# Designing a minibinder against a mycobacterial SnoaL-like domain-containing protein

Target sequence: MGRLPVPLPGPVRKAINAVNAGDTRSLLALFTPNTGYVKDWGRKFRGSEAIRSWSNREFIGRHVKLQVATFYLTDEGDTVVIAEVGGFGFKSPCAFTFHVDGELLTNMRTCRY

Starting binder: SDEVEIRVRLGSATFLFTIRRESPDTLEVRVRREGKKTRSPMANIVPAEELPKTLATYIRALAAYVADEQ

This is the structural model for those sequences.
């Protein structure tokens, strides 16, 4: 048993840390260049400028904090993270999906919080 | 048996929660999705009295996730 038997994939952990630190540059750097995207409510934001604009408006710019409760992995390379999303004194549970390719993310799908 | 399995249907998906006593005061909770090739490499250890809140958190998060998946 010990501590966690399998840690979060590195890019996923780094993404969550970047969000919690309000570190937009570190978050954007985790996406595959030019092809990485965020999907939110069926909308895709592809490439660093689109992701930055979305994040400033809807994500980091809203000062969200993620408290990871658990996660699971799929054989297709997805990591589904269940987290409490908080800010301004309240929390909402969400599931985030990250698709990992090596040390980078090809995409992140957000939940409504 | 020292493990309970709860099946929860959320929209078109089914999730399996396994709950096992970890200590007198704590439970191990695992989650996986039925019908997908999933690995659940991490169990969440929670106080036994917080099990209802923990399950509600997971269910709310996964319900929203499935709704967005379409």
């Amino acid at each position: 048993m010990g501590r966690l038997p399998v840690p979060l994939p590195g890019p996923v952990r780094k993404a969550i840390n970047a969000v919690n630190a309000g570190d937009t540059r570190s978050l954007l750097a985790l996406f595959t260049p030019n092809t990485g995207y965020v999907k939110d409510w069926g909308r895709k934001f592809r490439g660093s400028e689109a992701i930055r604009s979305w994040s400033n408006r809807e994500f980091i710019g809203r000062h969200v904090k993620l408290q990871v409760a658990t996660f699971y992995l799929t054989d297709e390379g997805d990591t589904v993270v269940i987290a409490e999303v908080g800010g301004f004194g309240f929390k909402s549970p969400c599931a985030f999906t990250f698709h990992v390719d090596g040390e980078l993310l090809t995409n992140m799908r957000t939940c409504r919080y | 048996s020292d493990e309970v399995e709860i099946r929860v249907r959320l929209g078109s998906a089914t999730f399996l929660f396994t709950i096992r006593r970890e200590s007198p005061d704590t439970l191990e909770v695992r989650v996986r999705r039925e019908g997908k090739k999933t690995r659940s490499p991490m169990a969440n250890i929670v106080p036994a009295e917080e099990l209802p809140k923990t399950l509600a958190t997971y269910i709310r998060a996964l319900a929203a996730y499935v709704a967005d998946e379409q």

All structures and changes in binding described here are computed predictions, not measurements.

## The binder's strands

Is Pro41Leu, in the binder's fourth strand, tolerated without loss of predicted affinity?

Result: No, predicted affinity falls, and the starting design remains the baseline. Proline packs against target Val6, Phe71 and Leu73, whereas the leucine variant cannot be placed reliably. Leucine's longer side chain may fit this hydrophobic patch poorly.

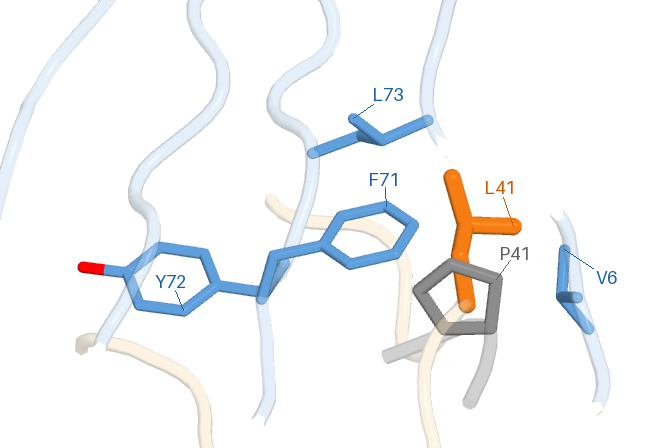
Pro41Leu near target Val6, Phe71, Tyr72 and Leu73, with the old side chain gray, the new one orange and target residues blue. Dashes in these pictures mark polar contacts in a single prediction; the text follows the consensus of the predictions, so the two can differ.

Where does the second-strand variant Phe15Asp land relative to the baseline?

Result: Below it in predicted binding. Phenylalanine only grazes target Tyr72, yet with aspartate the binding pose becomes uncertain. Replacing an aromatic ring with a charge may disturb the binder's own packing.

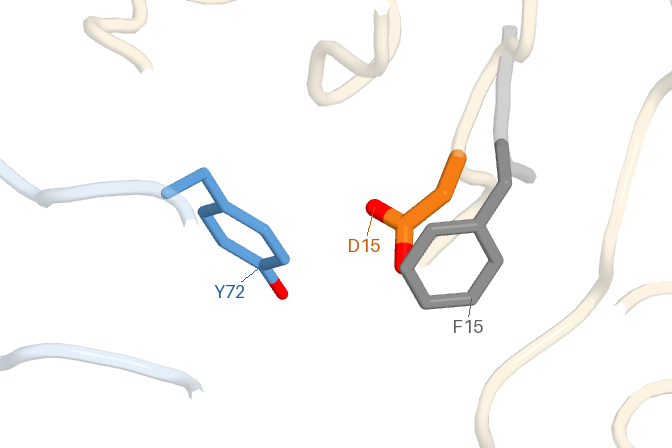
Phe15Asp, overlaid on the earlier design's pose, near target Tyr72.

Claim: Arg33Phe, in the third strand, makes a better binder than the baseline. Agree or disagree?

Result: Disagree; it is predicted to bind worse. Arginine has no consistent target contact at this stage, and phenylalanine gives no dependable pose, so the contacts leave the loss unexplained.

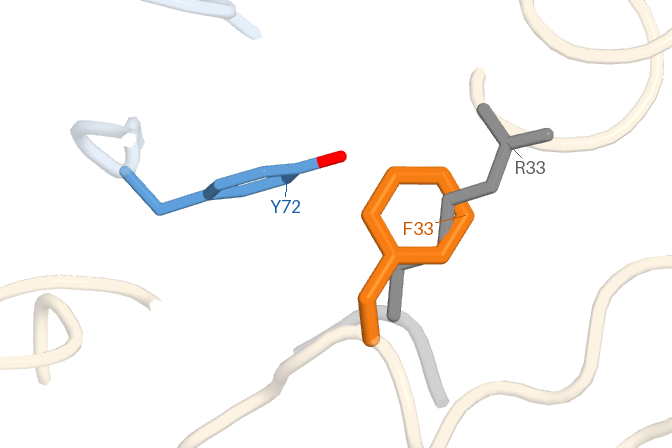
Arg33Phe near target Tyr72.

## The helix and the loop after the fourth strand

Does Tyr65Met, in the binder's helix, raise, lower or preserve binding?

Result: It raises predicted binding and joins the baseline. Tyrosine packs against target Val80 and Ala95, while methionine at this step keeps only Ala95. A flexible, nonpolar chain may suit these small hydrophobic residues better than a rigid ring.

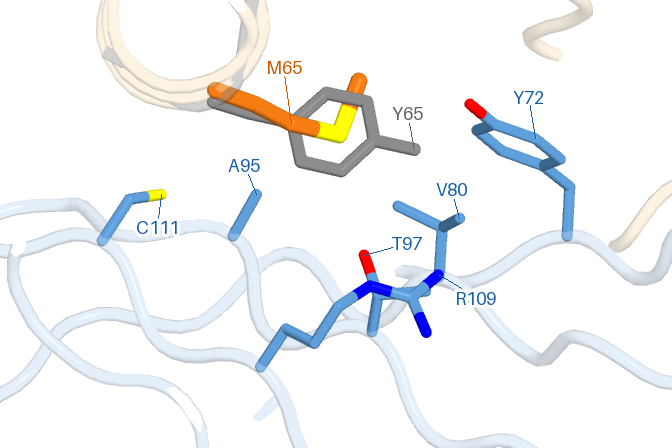
Tyr65Met near target Tyr72, Val80, Ala95 and Thr97.

Is the helix mutation Ala61His tolerated without loss of affinity?

Result: No, predicted affinity drops sharply. Alanine nestles against target Ile82, Pro93, Cys94 and Ala95; histidine yields no trustworthy pose. Its bulky, polar ring probably cannot fit where the helix lies so close to the target.

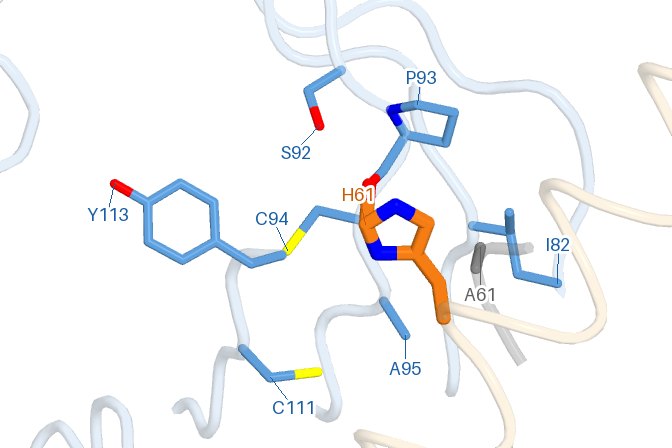
Ala61His near target Ile82, Pro93, Cys94 and Ala95.

Where does the loop variant Met42Asn land relative to the baseline?

Result: Above it in predicted binding, so it becomes the new baseline. Methionine packs against target Thr70 and Phe71, asparagine against Leu4 and Phe71. A short polar side chain may suit this strand edge, though the contacts at this step do not establish why.

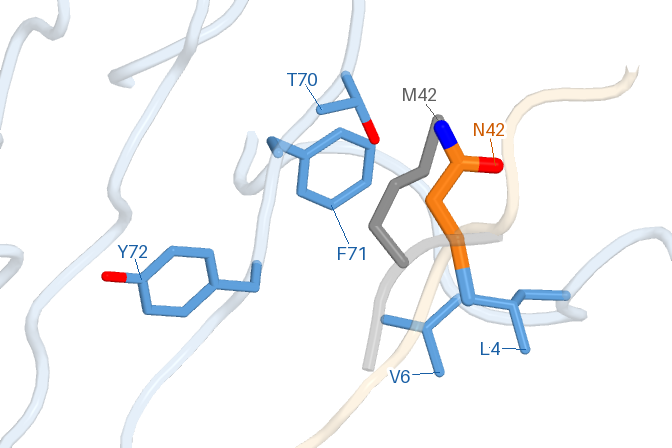
Met42Asn near target Leu4, Thr70 and Phe71.

## Around the interface margins

Claim: Ser40Gly, in the fourth strand, improves on the baseline. Agree or disagree?

Result: Disagree; predicted binding is about equal, and serine stays. It has no persistent target contact here, and glycine merely brushes target Val6, suggesting that the hydroxyl contributes little.

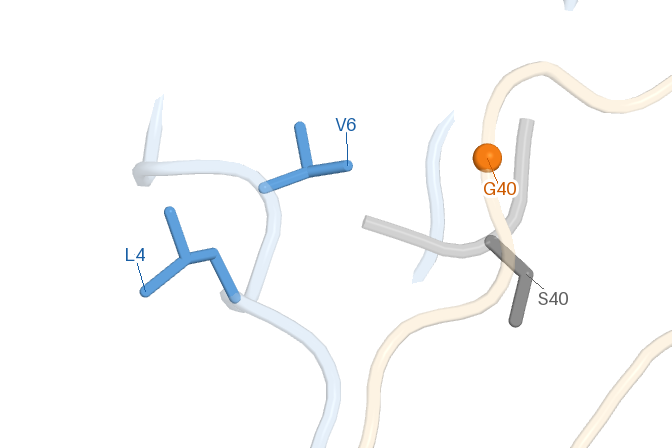
Ser40Gly near target Leu4 and Val6.

Does Asp68Thr, near the helix's end, raise, lower or preserve binding?

Result: It roughly preserves predicted binding and is not adopted. Aspartate skims target Thr110, whereas uncharged threonine packs against Trp41 and Cys111. Binder Thr57 also gains packing against target Glu84, but these additions bring no clear benefit.

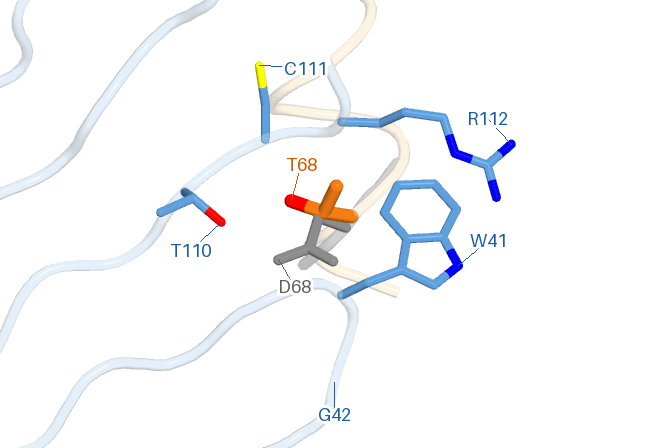
Asp68Thr near target Trp41, Thr110 and Cys111.

Is Val31Ala, in the third strand, tolerated without loss of affinity?

Result: No, predicted affinity declines. Valine lightly touches target Thr70 and Tyr72, and alanine is similarly marginal against Phe71 and Tyr72. Valine favors strands more than alanine does, so the cost may lie in the binder's own sheet.

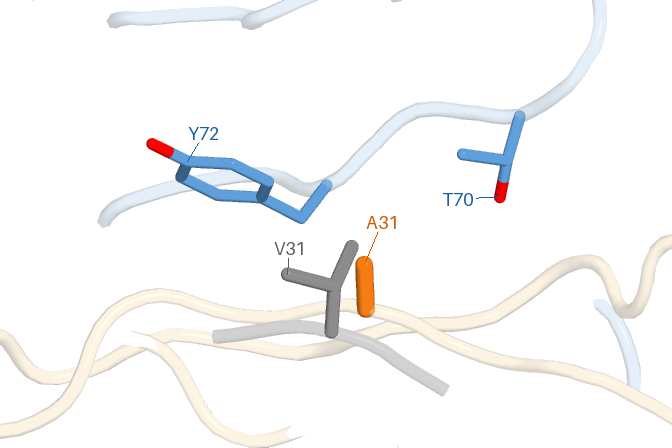
Val31Ala near target Thr70 and Tyr72.

## The helix face

Where does Ala64Leu land relative to the baseline?

Result: On par in predicted binding, leaving the baseline unchanged. Alanine makes no lasting target contact, while leucine reaches target Cys111 and Tyr113. There appears to be room for a larger hydrophobic group, but little reward.

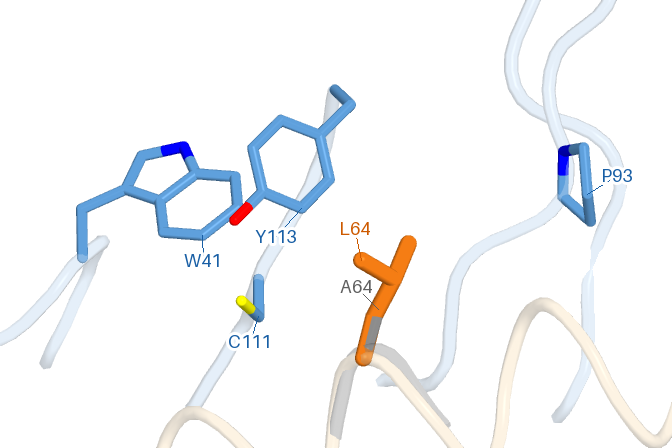
Ala64Leu near target Cys111 and Tyr113.

Claim: Tyr58Ile makes a better binder than the baseline. Agree or disagree?

Result: Disagree; modelled binding is weaker. Both side chains pack against target Thr70 and Ile82, and the variant even adds packing from binder Asn44 to Thr70 and binder Thr57 to Glu84. Tyrosine's broad ring may cover the patch better than isoleucine.

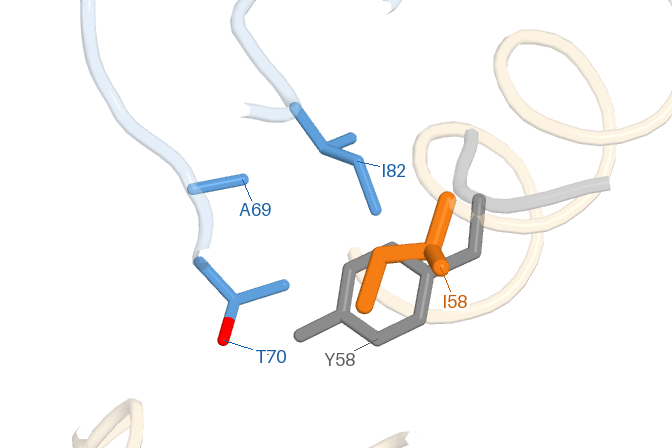
Tyr58Ile near target Thr70 and Ile82.

## Along the target's strand edge

Does Pro41Val raise, lower or preserve binding?

Result: It raises predicted binding and is carried forward. Packing shifts from target Val6, Phe71 and Leu73 to Tyr72. Target Arg3 also gains a salt bridge with binder Glu3 and packing from binder Arg20 and Glu28. Valine is more compact than leucine and more strand-friendly than either leucine or proline, which may explain the contrast with Pro41Leu.

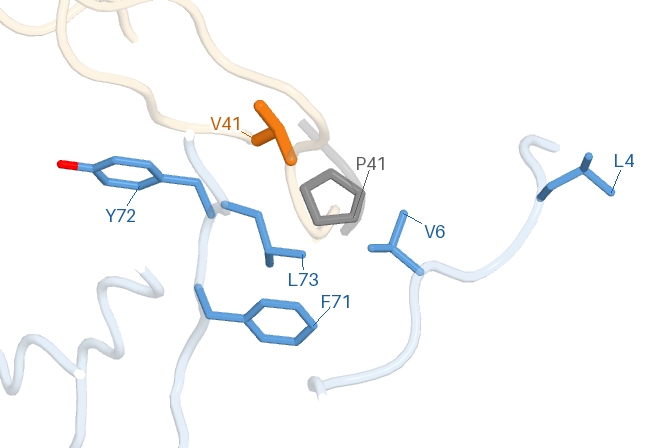
Pro41Val near target Val6, Phe71, Tyr72 and Leu73.

Is Asn44Ser, in the fifth strand, tolerated without loss of affinity?

Result: Yes, predicted affinity even improves, making this the baseline. Serine keeps asparagine's hydrogen bond to the backbone of target Ala69 and adds one to Thr70, plausibly because its short hydroxyl side chain fits close to the strand. The contacts with target Arg3 disappear, so they seem dispensable.

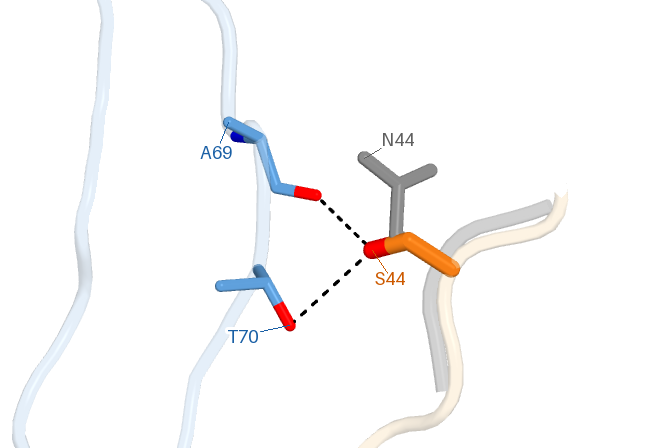
Asn44Ser near target Ala69 and Thr70.

## The binder's sheet and its target-facing edge

Where does the first-strand variant Ile6Leu land relative to the baseline?

Result: Below it in predicted binding. Neither residue makes a stable target contact, so any explanation is indirect; isoleucine's shape may support the binder's fold better.

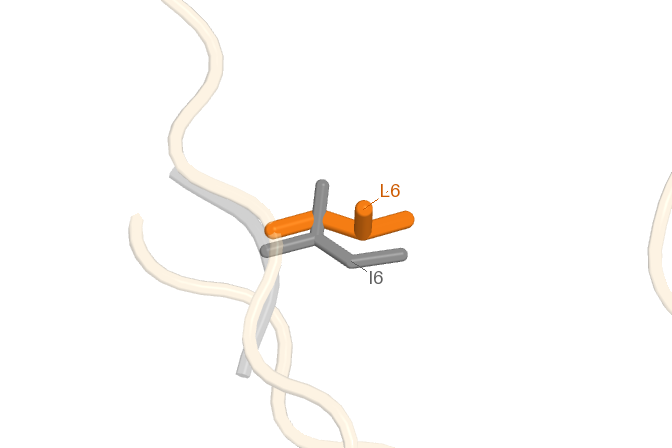
Ile6Leu, with no target residue close enough to be drawn.

Claim: Arg39Phe, in the fourth strand, improves on the baseline. Agree or disagree?

Result: Disagree; it is predicted to bind far worse. Both residues pack against target Leu73 and share a backbone hydrogen bond with it, and phenylalanine additionally reaches Thr74 and Asp75. This polar, acidic stretch may prefer a positive charge to a hydrophobic ring, although arginine shows no salt bridge.

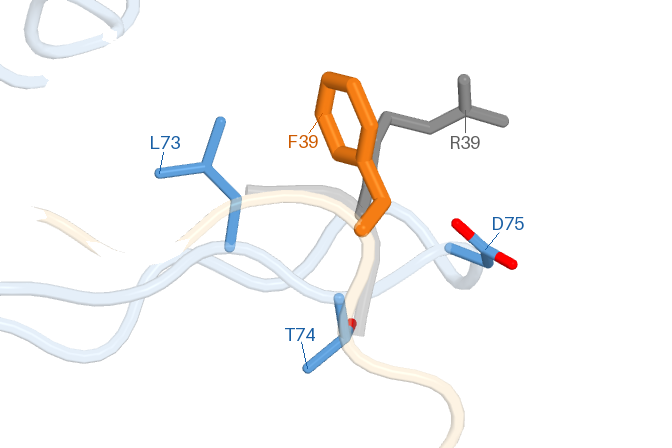
Arg39Phe near target Leu73, Thr74 and Asp75.

Does Arg32Met, in the third strand, raise, lower or preserve binding?

Result: It lowers predicted binding. Either side chain only skims target Tyr72, but binder Val41 loses its packing against Tyr72, as does binder Ala61 against Ala95. Removing the charge may subtly alter how the binder sits.

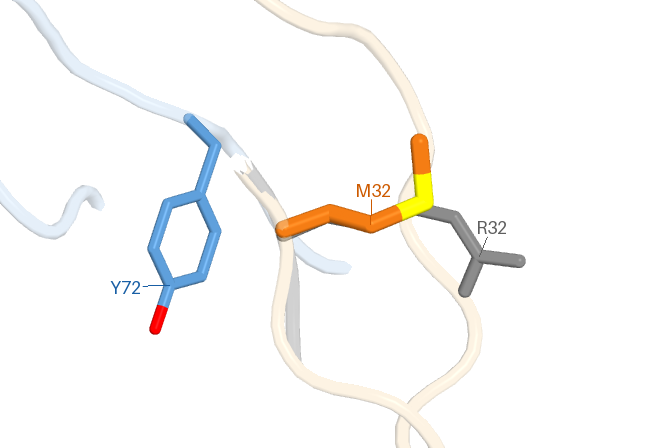
Arg32Met near target Tyr72.

## Where the helix meets the target's sheet

Is Ala61Val tolerated without loss of affinity?

Result: No, predicted affinity falls. Valine retains alanine's contacts with target Ile82, Pro93, Cys94 and Ala95, while binder Thr57 gains packing against Pro93 and binder Asp68 against Cys111. However, binder Asn42 and Ser44 lose their hydrogen bonds to target Thr70, and binder Arg60 loses Pro93. As with histidine, extra bulk probably displaces the binder.

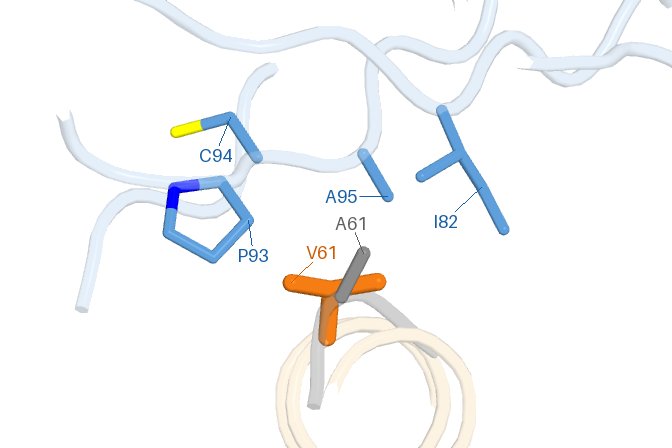
Ala61Val near target Ile82, Pro93, Cys94 and Ala95.

## What this target wants from a binder

The best design carries Tyr65Met, Met42Asn, Pro41Val and Asn44Ser. It has a confidently modelled interface and is predicted to bind far better than the starting design.

Final binder: SDEVEIRVRLGSATFLFTIRRESPDTLEVRVRREGKKTRSVNASIVPAEELPKTLATYIRALAAMVADEQ

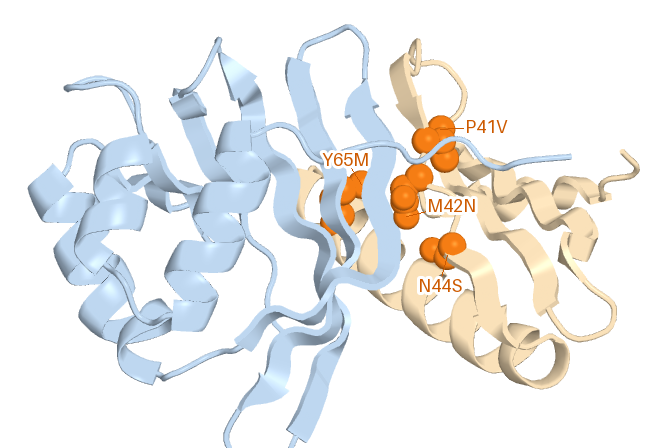
The whole final complex, with the target pale blue, the binder pale orange and side chains that differ from the start as orange spheres.

The predictions favor backbone pairing along the target's strand edge and adjoining loop: binder Lys37 with Asp75, Arg39 and Ser40 with Leu73, and Asn42 with Phe71. Short polar side chains suit binder positions 42 and 44, where asparagine and serine both hydrogen-bond to target Thr70 in the final model. Position 41 favors compact valine, which joins binder Arg33 against target Tyr72.

On the helix, the predictions favor aromatic Tyr58 over target Thr70 and Ile82, tiny Ala61 against Ile82 and Pro93 through Ala95, and flexible Met65, which ultimately reaches both Val80 and Ala95. Binder Arg60 and Leu62 add packing against Pro93 and Ile82, respectively.

They disfavor enlarging binder Ala61, placing leucine at 41, and making the hydrophobic substitutions tried at Arg32, Arg33 and especially Arg39. Binder Ile6, Phe15 and Val31 are best retained despite having little or no target contact, while extra packing from positions 64 and 68 offers no clear predicted gain.